Scientist: The target is a DUF4364 family protein from a Candidatus Bathyarchaeota archaeon: MKNLNTELAKVILHELNRQPLSRTELEKHTLQKAGTHATFESTFNHLVYGGYVEKNSPKYRAKYVMTDKGVAMLKALEESKH

The starting antibody Fv, numbered sequentially along each chain, is: VH: EVQLQESGAELMKPGASVKISCKATGYTFTNYNMEWIKQRPGHSLEWIGEIDPSDGSTYYNEKVKGKVTFTADASSNTAYMQLSSLTSEDSAVYYCARSGAGFGYWGQGTTLTVSS VL: DIELTQSPATLSVTPGDSVSLSCRASQSISDDLHWYQQKSHESPRLLIKYASSLESGIPSRFSGSGSGTDFTLSINSVETEDFGVYFCQQVKSDELTFGGGTKLDIK

A model of the two together, with the target as the first chain:
Amino acid sequence: MKNLNTELAKVILHELNRQPLSRTELEKHTLQKAGTHATFESTFNHLVYGGYVEKNSPKYRAKYVMTDKGVAMLKALEESKH
Amino acid sequence: EVQLQESGAELMKPGASVKISCKATGYTFTNYNMEWIKQRPGHSLEWIGEIDPSDGSTYYNEKVKGKVTFTADASSNTAYMQLSSLTSEDSAVYYCARSGAGFGYWGQGTTLTVSS
Amino acid sequence: DIELTQSPATLSVTPGDSVSLSCRASQSISDDLHWYQQKSHESPRLLIKYASSLESGIPSRFSGSGSGTDFTLSINSVETEDFGVYFCQQVKSDELTFGGGTKLDIK
């Protein structure tokens, strides 16, 4: 099992806490933290597979939102930072 | 908790128009698309289309082109579907549903009866 | 349009029986297939996403399988609250469609 990039995951979840965003928009907004497409894809796919984020419509180009599980994860990540 | 509350039953005459509302509570209204589904008595579910309430963009099933208009009012957390030029074929229960990967939350349904 | 054919149209069973409901797509839809339950005078309820992923709060006696064109909803040991109509839905295309439904009746 690969380790989750928790700092990037936190940034992605913060972005979605503000508004729904497409995969492409999320990558653009997190580019500095991710550094590469591959790093973004790995982290984002973990969040989707784990049920922390989901599409807001079944359509191909749908935006993503945090699930309740994602909200709980973000809260836990923020509390552990200090 | 997520809830979708639809407007009450409608009895209409052919040729009229009707606007059905769907008020959302328990989530951020603009985060999810709203879906509309038709079910005639004894028939399957028929997808009508969807609206993105964040920007008002819509997608309509080709079969309802010109019949249906979706709108959304973010200030009241309410989505609307207007049906025009009503016929007896429009008599059905109409559901709104919050989108997602699947349609996880549904309104209670609005019964529309169109009779001469 | 992608057509979904559900069979049988009606299935009569006794509580405790295990059953399988079929949904067949007119072309490959990968695993982009959802299942819903609708009890009499109620709104539909999402059961399964993406052929096999059980929705939160749905009893584990429900399961889904299949990919491509042939899909199955299984109910292990039917309970009295399970009677109703079951619909499949494809989400592969931009024109979302539902199957015609399978009515699960008490025998």
């Amino acid at each position: 099992m690969k380790n989750l990039n928790t700092e990037l995951a936190k940034v992605i979840l913060h972005e979605l806490n503000r508004q729904p965003l497409s995969r492409t928009e999320l990558e653009k907004h997190t580019l500095q933290k991710a550094g590469t497409h591959a790093t973004f894809e790995s982290t984002f796919n973990h969040l989707v597979y784990g049920g922390y984020v989901e599409k807001n419509s079944p359509k191909y180009r749908a935006k993503y939102v945090m699930t309740d599980k994602g909200v709980a994860m973000l809260k836990a990540l923020e509390e552990s930072k200090h | 908790e997520v809830q979708l509350q639809e407007s009450g039953a409608e009895l209409m005459k052919p040729g009229a128009s009707v606007k059905i509302s769907c008020k959302a509570t328990g989530y951020t209204f603009t985060n999810y698309n709203m879906e509309w589904i038709k079910q005639r008595p004894g028939h399957s579910l028929e997808w009508i289309g969807e609206i993105d309430p964040s920007d008002g963009s819509t997608y309509y099933n080709e079969k309802v082109k010109g019949k249906v208009t979706f709108t959304a009012d973010a200030s009241s957390n309410t989505a609307y579907m207007q049906l025009s030029s009503l016929t007896s074929e429009d008599s059905a229960v109409y559901y709104c549903a919050r989108s997602g990967a699947g349609f996880g939350y549904w309104g209670q349904g609005t019964t529309l009866t169109v009779s001469s | 349009d992608i057509e979904l054919t559900q069979s049988p149209a009606t299935l009569s069973v006794t509580p405790g029986d295990s059953v399988s409901l079929s949904c067949r797509a007119s072309q490959s839809i990968s695993d982009d297939l959802h299942w819903y339950q609708q009890k009499s005078h109620e709104s539909p309820r999402l059961l399964i996403k993406y052929a096999s992923s059980l929705e939160s709060g749905i009893p584990s006696r429900f399961s889904g399988s299949g990919s491509g064109t042939d899909f199955t909803l299984s109910i292990n040991s039917v309970e009295t609250e399970d009677f109703g109509v079951y619909f499949c839905q494809q989400v592969k295309s931009d024109e979302l469609t539902f199957g015609g439904g399978t009515k699960l009746d008490i025998k």

How does it sit?

Colleague: All the structures and effects we discuss are computed predictions judged at the interface, not measurements. The antibody sits mainly on target residues Glu54 to Lys59, where a strand runs into a loop. CDR-H1 meets target Glu54, Asn56 and Ser57, while CDR-H2, CDR-H3 and CDR-L3 gather around target Ser57, Pro58 and Lys59.

Scientist: What does heavy-chain serine 99 to aspartate do?

Colleague: This CDR-H3 serine grazes target Asn56, Ser57 and Pro58. The substitution is predicted to impair binding severely. No reliable pose emerges; burying a charge here may be costly.

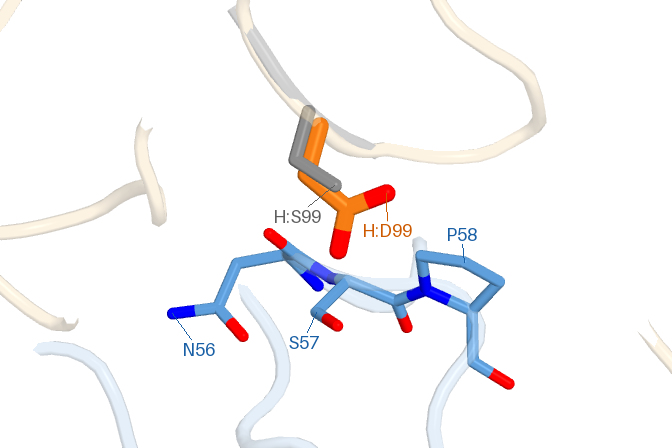
Heavy-chain serine 99 to aspartate, overlaid on the earlier pose, with the old side chain gray, the new orange, and target Asn56, Ser57 and Pro58 blue. Here and below, any dashes link polar atoms that lie close in one sampled model; the discussion ignores those that don't recur across predictions.

Scientist: And heavy-chain tyrosine 32 to phenylalanine with glycine 100 to arginine?

Colleague: The CDR-H1 tyrosine hydrogen-bonds to target Glu54 and rests against Asn56 and Val65; the CDR-H3 glycine skims target Lys55 to Pro58. The pair scores far below the starting baseline. With no dependable pose, the lost hydroxyl and added bulk are both suspects.

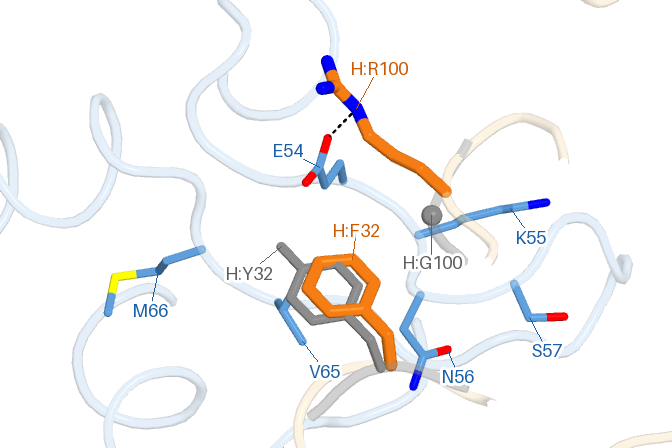
Heavy-chain tyrosine 32 to phenylalanine and glycine 100 to arginine, near target Glu54 to Ser57.

Scientist: What about heavy-chain asparagine 33 to histidine with light-chain serine 53 to glutamine?

Colleague: The asparagine pairs backbones with target Asn56 and leans on Ser57; the CDR-L2 serine has no lasting contact. The predicted effect is positive, and both substitutions enter the baseline. Histidine keeps those contacts, glutamine adds none, and heavy-chain Asp52 loses its salt bridge to target Lys63, so the contacts leave the gain unexplained.

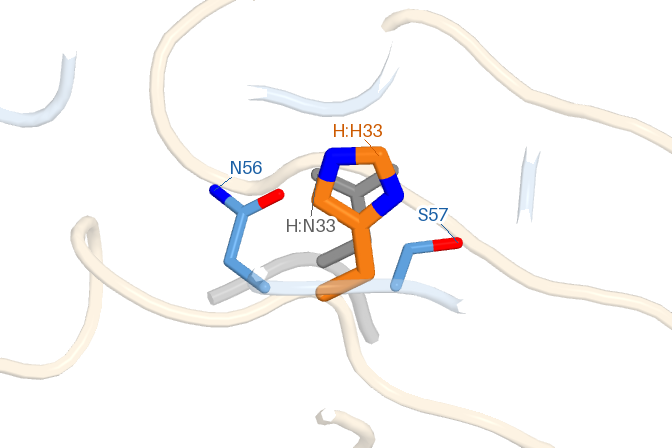
Heavy-chain asparagine 33 to histidine, beside target Asn56 and Ser57.

Scientist: Suppose we take heavy-chain histidine 33 to asparagine and glutamate 35 to asparagine?

Colleague: The histidine bonds to target Asn56, and the CDR-H1 glutamate brushes target Ser57 and Pro58. This step is expected to hurt badly. Position 33 keeps its contacts, but position 35 disengages and neighboring contacts shift. Either substitution could be responsible.

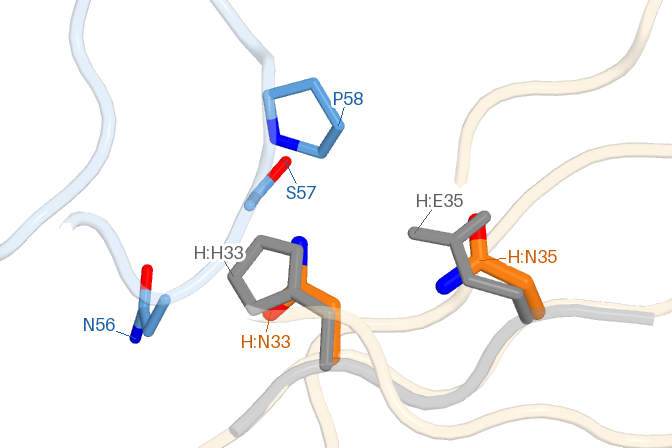
Heavy-chain histidine 33 to asparagine and glutamate 35 to asparagine, near target Asn56 to Pro58.

Scientist: How about heavy-chain alanine 101 to glutamate with light-chain valine 91 to methionine?

Colleague: The CDR-H3 alanine lightly touches target Glu54, Lys55 and Pro58, and the CDR-L3 valine sits against that proline. Together they are predicted to be very harmful. The pose is uncertain; repulsion from target Glu54 or crowding at the proline might contribute.

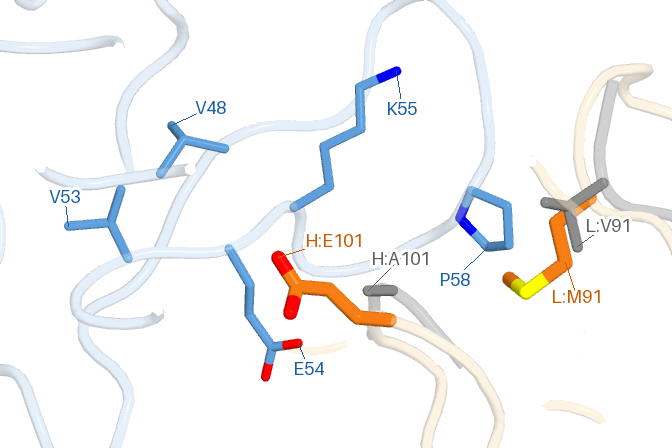
Heavy-chain alanine 101 to glutamate and light-chain valine 91 to methionine, overlaid on the earlier pose near target Glu54, Lys55 and Pro58.

Scientist: And heavy-chain phenylalanine 103 to tyrosine?

Colleague: This CDR-H3 ring lies against target Pro58. Tyrosine scores below the baseline. The packing survives, so perhaps the hydroxyl is poorly accommodated in nonpolar surroundings.

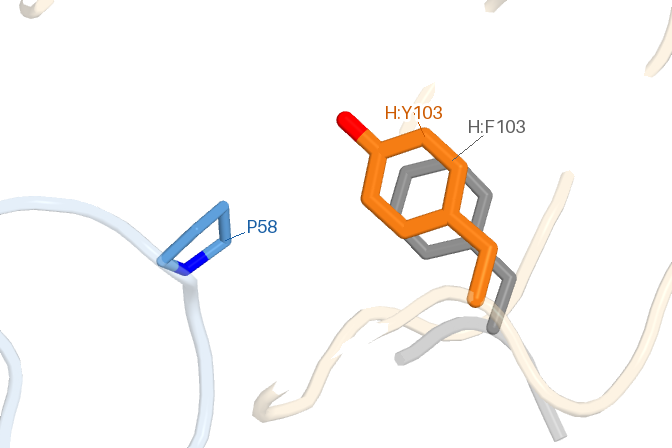
Heavy-chain phenylalanine 103 to tyrosine, beside target Pro58.

Scientist: What happens with heavy-chain glutamate 35 to tryptophan?

Colleague: The glutamate only just reaches target Ser57 and Pro58. The predicted effect is strongly negative. Tryptophan presses against target Pro58 and Lys59, but heavy-chain His33 and Glu50 lose their hydrogen bonds to target Asn56 and Ser57. Its bulk probably displaces the loop.

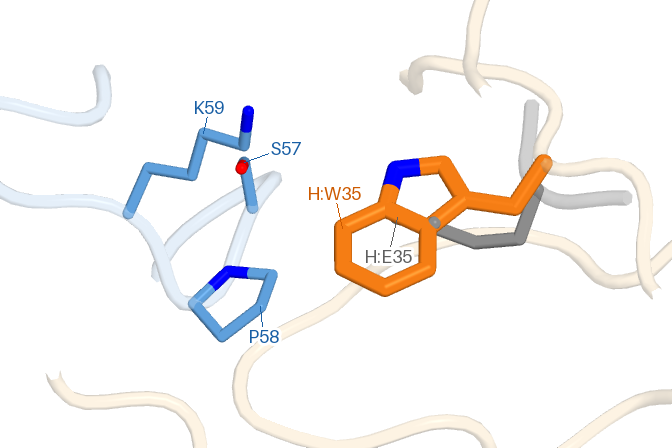
Heavy-chain glutamate 35 to tryptophan, with target Ser57, Pro58 and Lys59.

Scientist: And heavy-chain asparagine 31 to serine with glycine 100 to histidine?

Colleague: The CDR-H1 asparagine contacts target Pro20 and Val65, and its backbone bonds to target Asn56; the glycine skirts target Glu54 to Pro58. The step scores far below the baseline. Serine keeps only the backbone bond, and histidine hydrogen-bonds to target Glu54. Lost packing or crowding may outweigh that new bond.

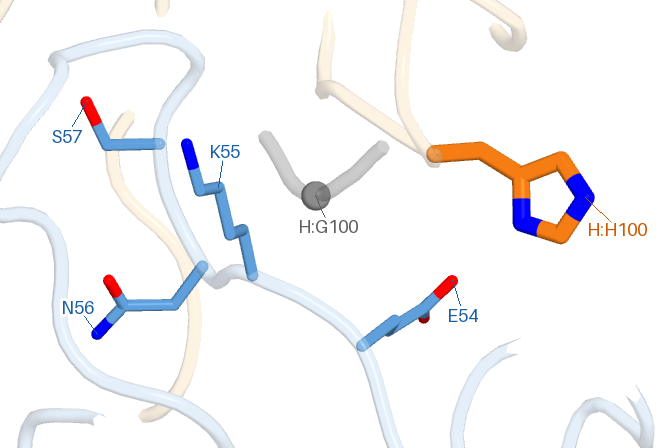
Heavy-chain glycine 100 to histidine, near target Glu54 to Ser57.

Scientist: What about heavy-chain glycine 100 to lysine alone?

Colleague: The glycine borders that same stretch. Lysine is expected to hurt greatly. No convincing pose forms despite the acidic target Glu54 nearby, suggesting that space matters more than charge here.

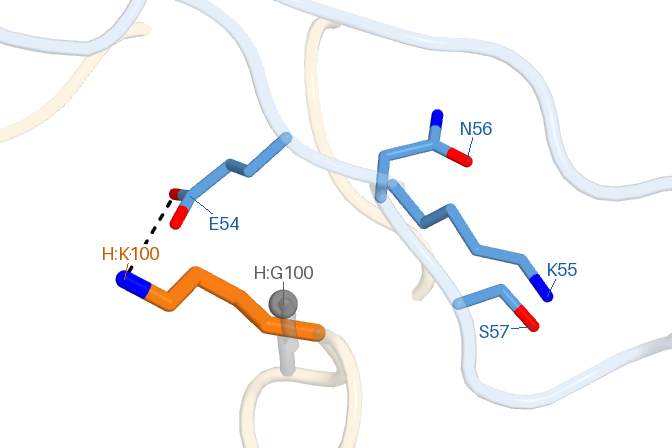
Heavy-chain glycine 100 to lysine, beside target Glu54 to Ser57.

Scientist: And heavy-chain alanine 101 to leucine with light-chain glutamate 95 to arginine?

Colleague: The alanine grazes target Glu54, Lys55 and Pro58; the CDR-L3 glutamate has no stable contact. The pair is predicted to impair binding sharply. Neither adds contacts, while heavy-chain His33 loses its backbone bond and heavy-chain Phe103 leaves target Pro58, possibly because the antibody shifts.

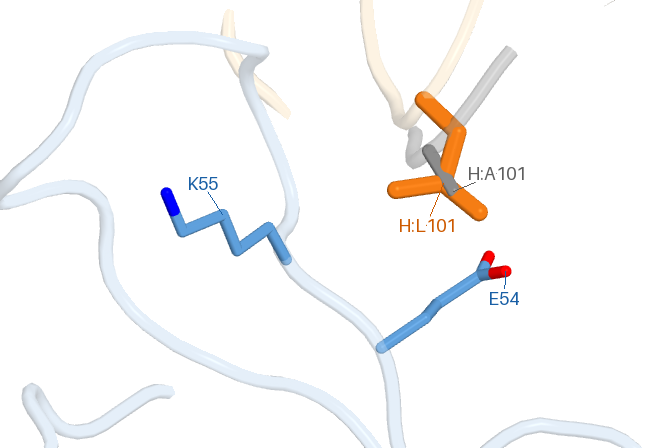
Heavy-chain alanine 101 to leucine, near target Glu54 and Lys55.

Scientist: How does heavy-chain tyrosine 32 to leucine fare with phenylalanine 103 to tyrosine?

Colleague: The original tyrosine engages target Glu54, Asn56 and Val65, and the phenylalanine meets target Pro58. This scores far below the baseline. The proline contact persists, but leucine reaches only target Asn56. Since the position 103 substitution costs less alone, leucine's lost bond and packing probably add to the harm.

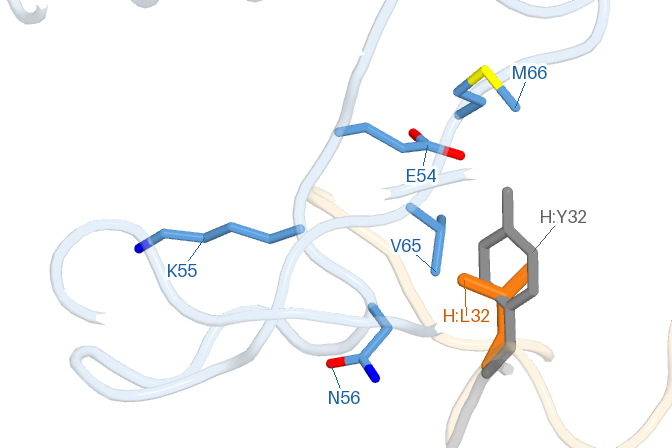
Heavy-chain tyrosine 32 to leucine, with target Glu54, Asn56 and Val65.

Scientist: What about heavy-chain glutamate 50 to leucine?

Colleague: This CDR-H2 glutamate hydrogen-bonds to target Ser57 and lies along Lys59. Leucine is predicted to be very harmful. It scarcely reaches the lysine, and heavy-chain His33 loses its backbone bond. The carboxylate likely helps position the target loop.

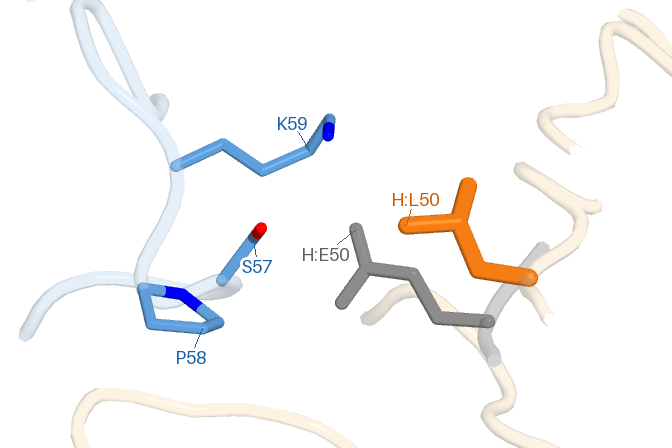
Heavy-chain glutamate 50 to leucine, beside target Ser57, Pro58 and Lys59.

Scientist: And heavy-chain serine 99 to leucine?

Colleague: In this baseline the serine rests on target Ser57. The predicted effect is negative. Leucine contacts target Lys55 through Pro58, but light-chain Val91 leaves the proline and light-chain Asp94 trades its bond to target Lys59 for one to Tyr60. The extra packing seems to come at the light chain's expense.

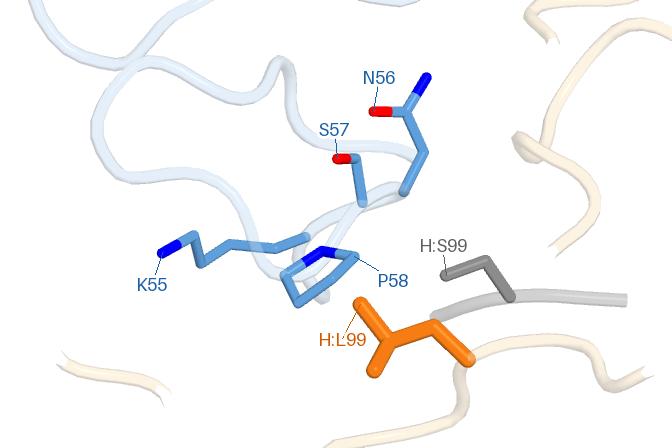
Heavy-chain serine 99 to leucine, with target Lys55 to Pro58.

Scientist: What does heavy-chain tyrosine 59 to aspartate do?

Colleague: This CDR-H2 tyrosine now only brushes target Lys59. Aspartate is predicted to improve binding and joins the baseline. It forms a salt bridge with that lysine, likely a better partnership than a glancing aromatic contact.

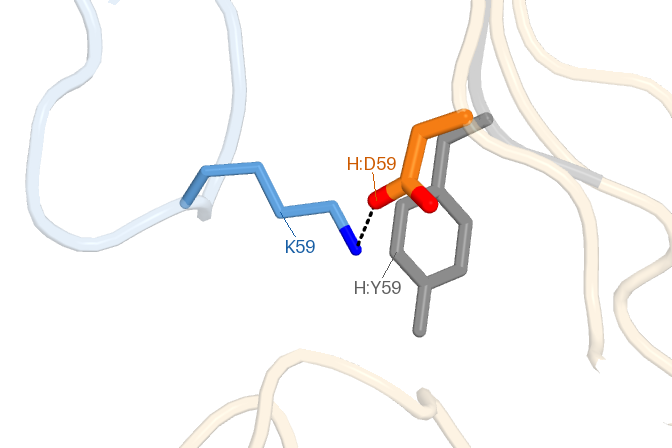
Heavy-chain tyrosine 59 to aspartate, beside target Lys59.

Scientist: And heavy-chain glutamate 50 to proline with glycine 100 to proline?

Colleague: The glutamate holds target Ser57 and Lys59; the glycine skims target Glu54 to Pro58. The pair is expected to hurt severely. No trustworthy pose results. Prolines could distort either antibody loop, and the hydrogen-bonding carboxylate is gone.

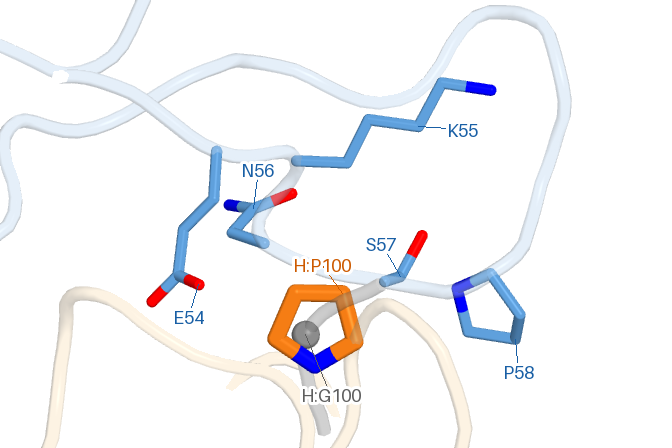
Heavy-chain glycine 100 to proline, near target Glu54 to Pro58.

Scientist: How about heavy-chain aspartate 59 to leucine with light-chain tyrosine 50 to aspartate?

Colleague: The heavy-chain aspartate pairs with target Lys59, and the CDR-L2 tyrosine grazes target Lys55. The predicted effect is strongly negative. The new aspartate finds no steady partner, the salt bridge disappears, and heavy-chain framework Trp47 loses its packing against target Lys59. Releasing that lysine is a plausible cause, though neither substitution is isolated.

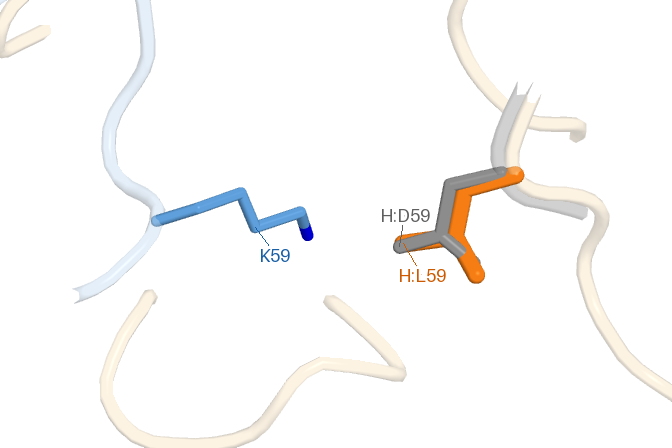
Heavy-chain aspartate 59 to leucine, beside target Lys59.

Scientist: And heavy-chain glycine 100 to tyrosine?

Colleague: The glycine still lies lightly along target Glu54 to Pro58. Tyrosine scores far below the baseline. The pose is unresolved, presumably because the ring lacks room.

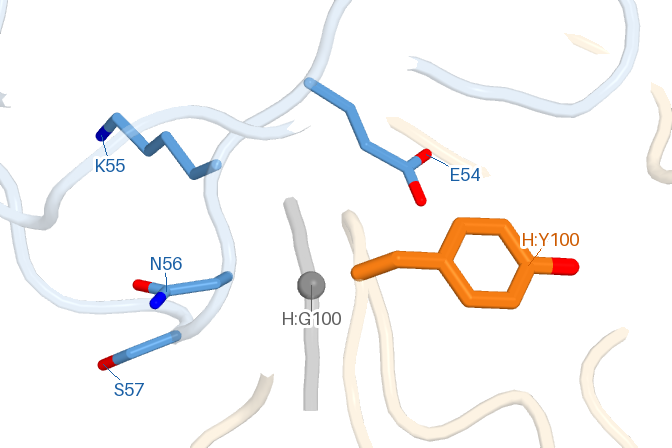
Heavy-chain glycine 100 to tyrosine, near target Glu54 to Ser57.

Scientist: Which design comes out best?

Colleague: This one: VH: EVQLQESGAELMKPGASVKISCKATGYTFTNYHMEWIKQRPGHSLEWIGEIDPSDGSTDYNEKVKGKVTFTADASSNTAYMQLSSLTSEDSAVYYCARSGAGFGYWGQGTTLTVSS VL: DIELTQSPATLSVTPGDSVSLSCRASQSISDDLHWYQQKSHESPRLLIKYASQLESGIPSRFSGSGSGTDFTLSINSVETEDFGVYFCQQVKSDELTFGGGTKLDIK

It carries heavy-chain His33 and Asp59 with light-chain Gln53. It scores far above the start, with moderate confidence in the predicted interface.

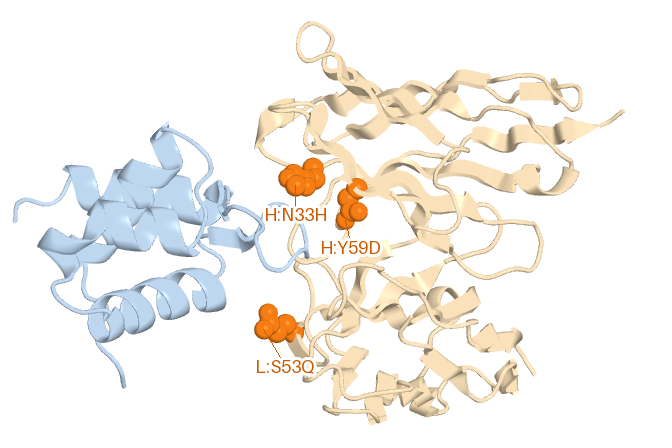
The final complex, with the target pale blue, the antibody pale orange and changed side chains as orange spheres.

Scientist: So what does this target want from a binder?

Colleague: The predictions favor acidic side chains around target Lys59: heavy-chain Asp59 for the salt bridge, and heavy-chain Glu50, which also bonds to target Ser57. Target Pro58 suits nonpolar neighbors, namely heavy-chain Phe103 and light-chain Val91 and Leu96. Heavy-chain Tyr32 offers a ring and hydroxyl to target Glu54, while heavy-chain His33 and Ala101 pair backbones with target Asn56 and Lys55, respectively.

They also favor keeping heavy-chain Ser99 and Gly100 small, and probably Ala101 too. They disfavor bulk at heavy-chain position 35, a hydroxyl at 103, and new contacts that displace the hydrogen bonds holding the target loop.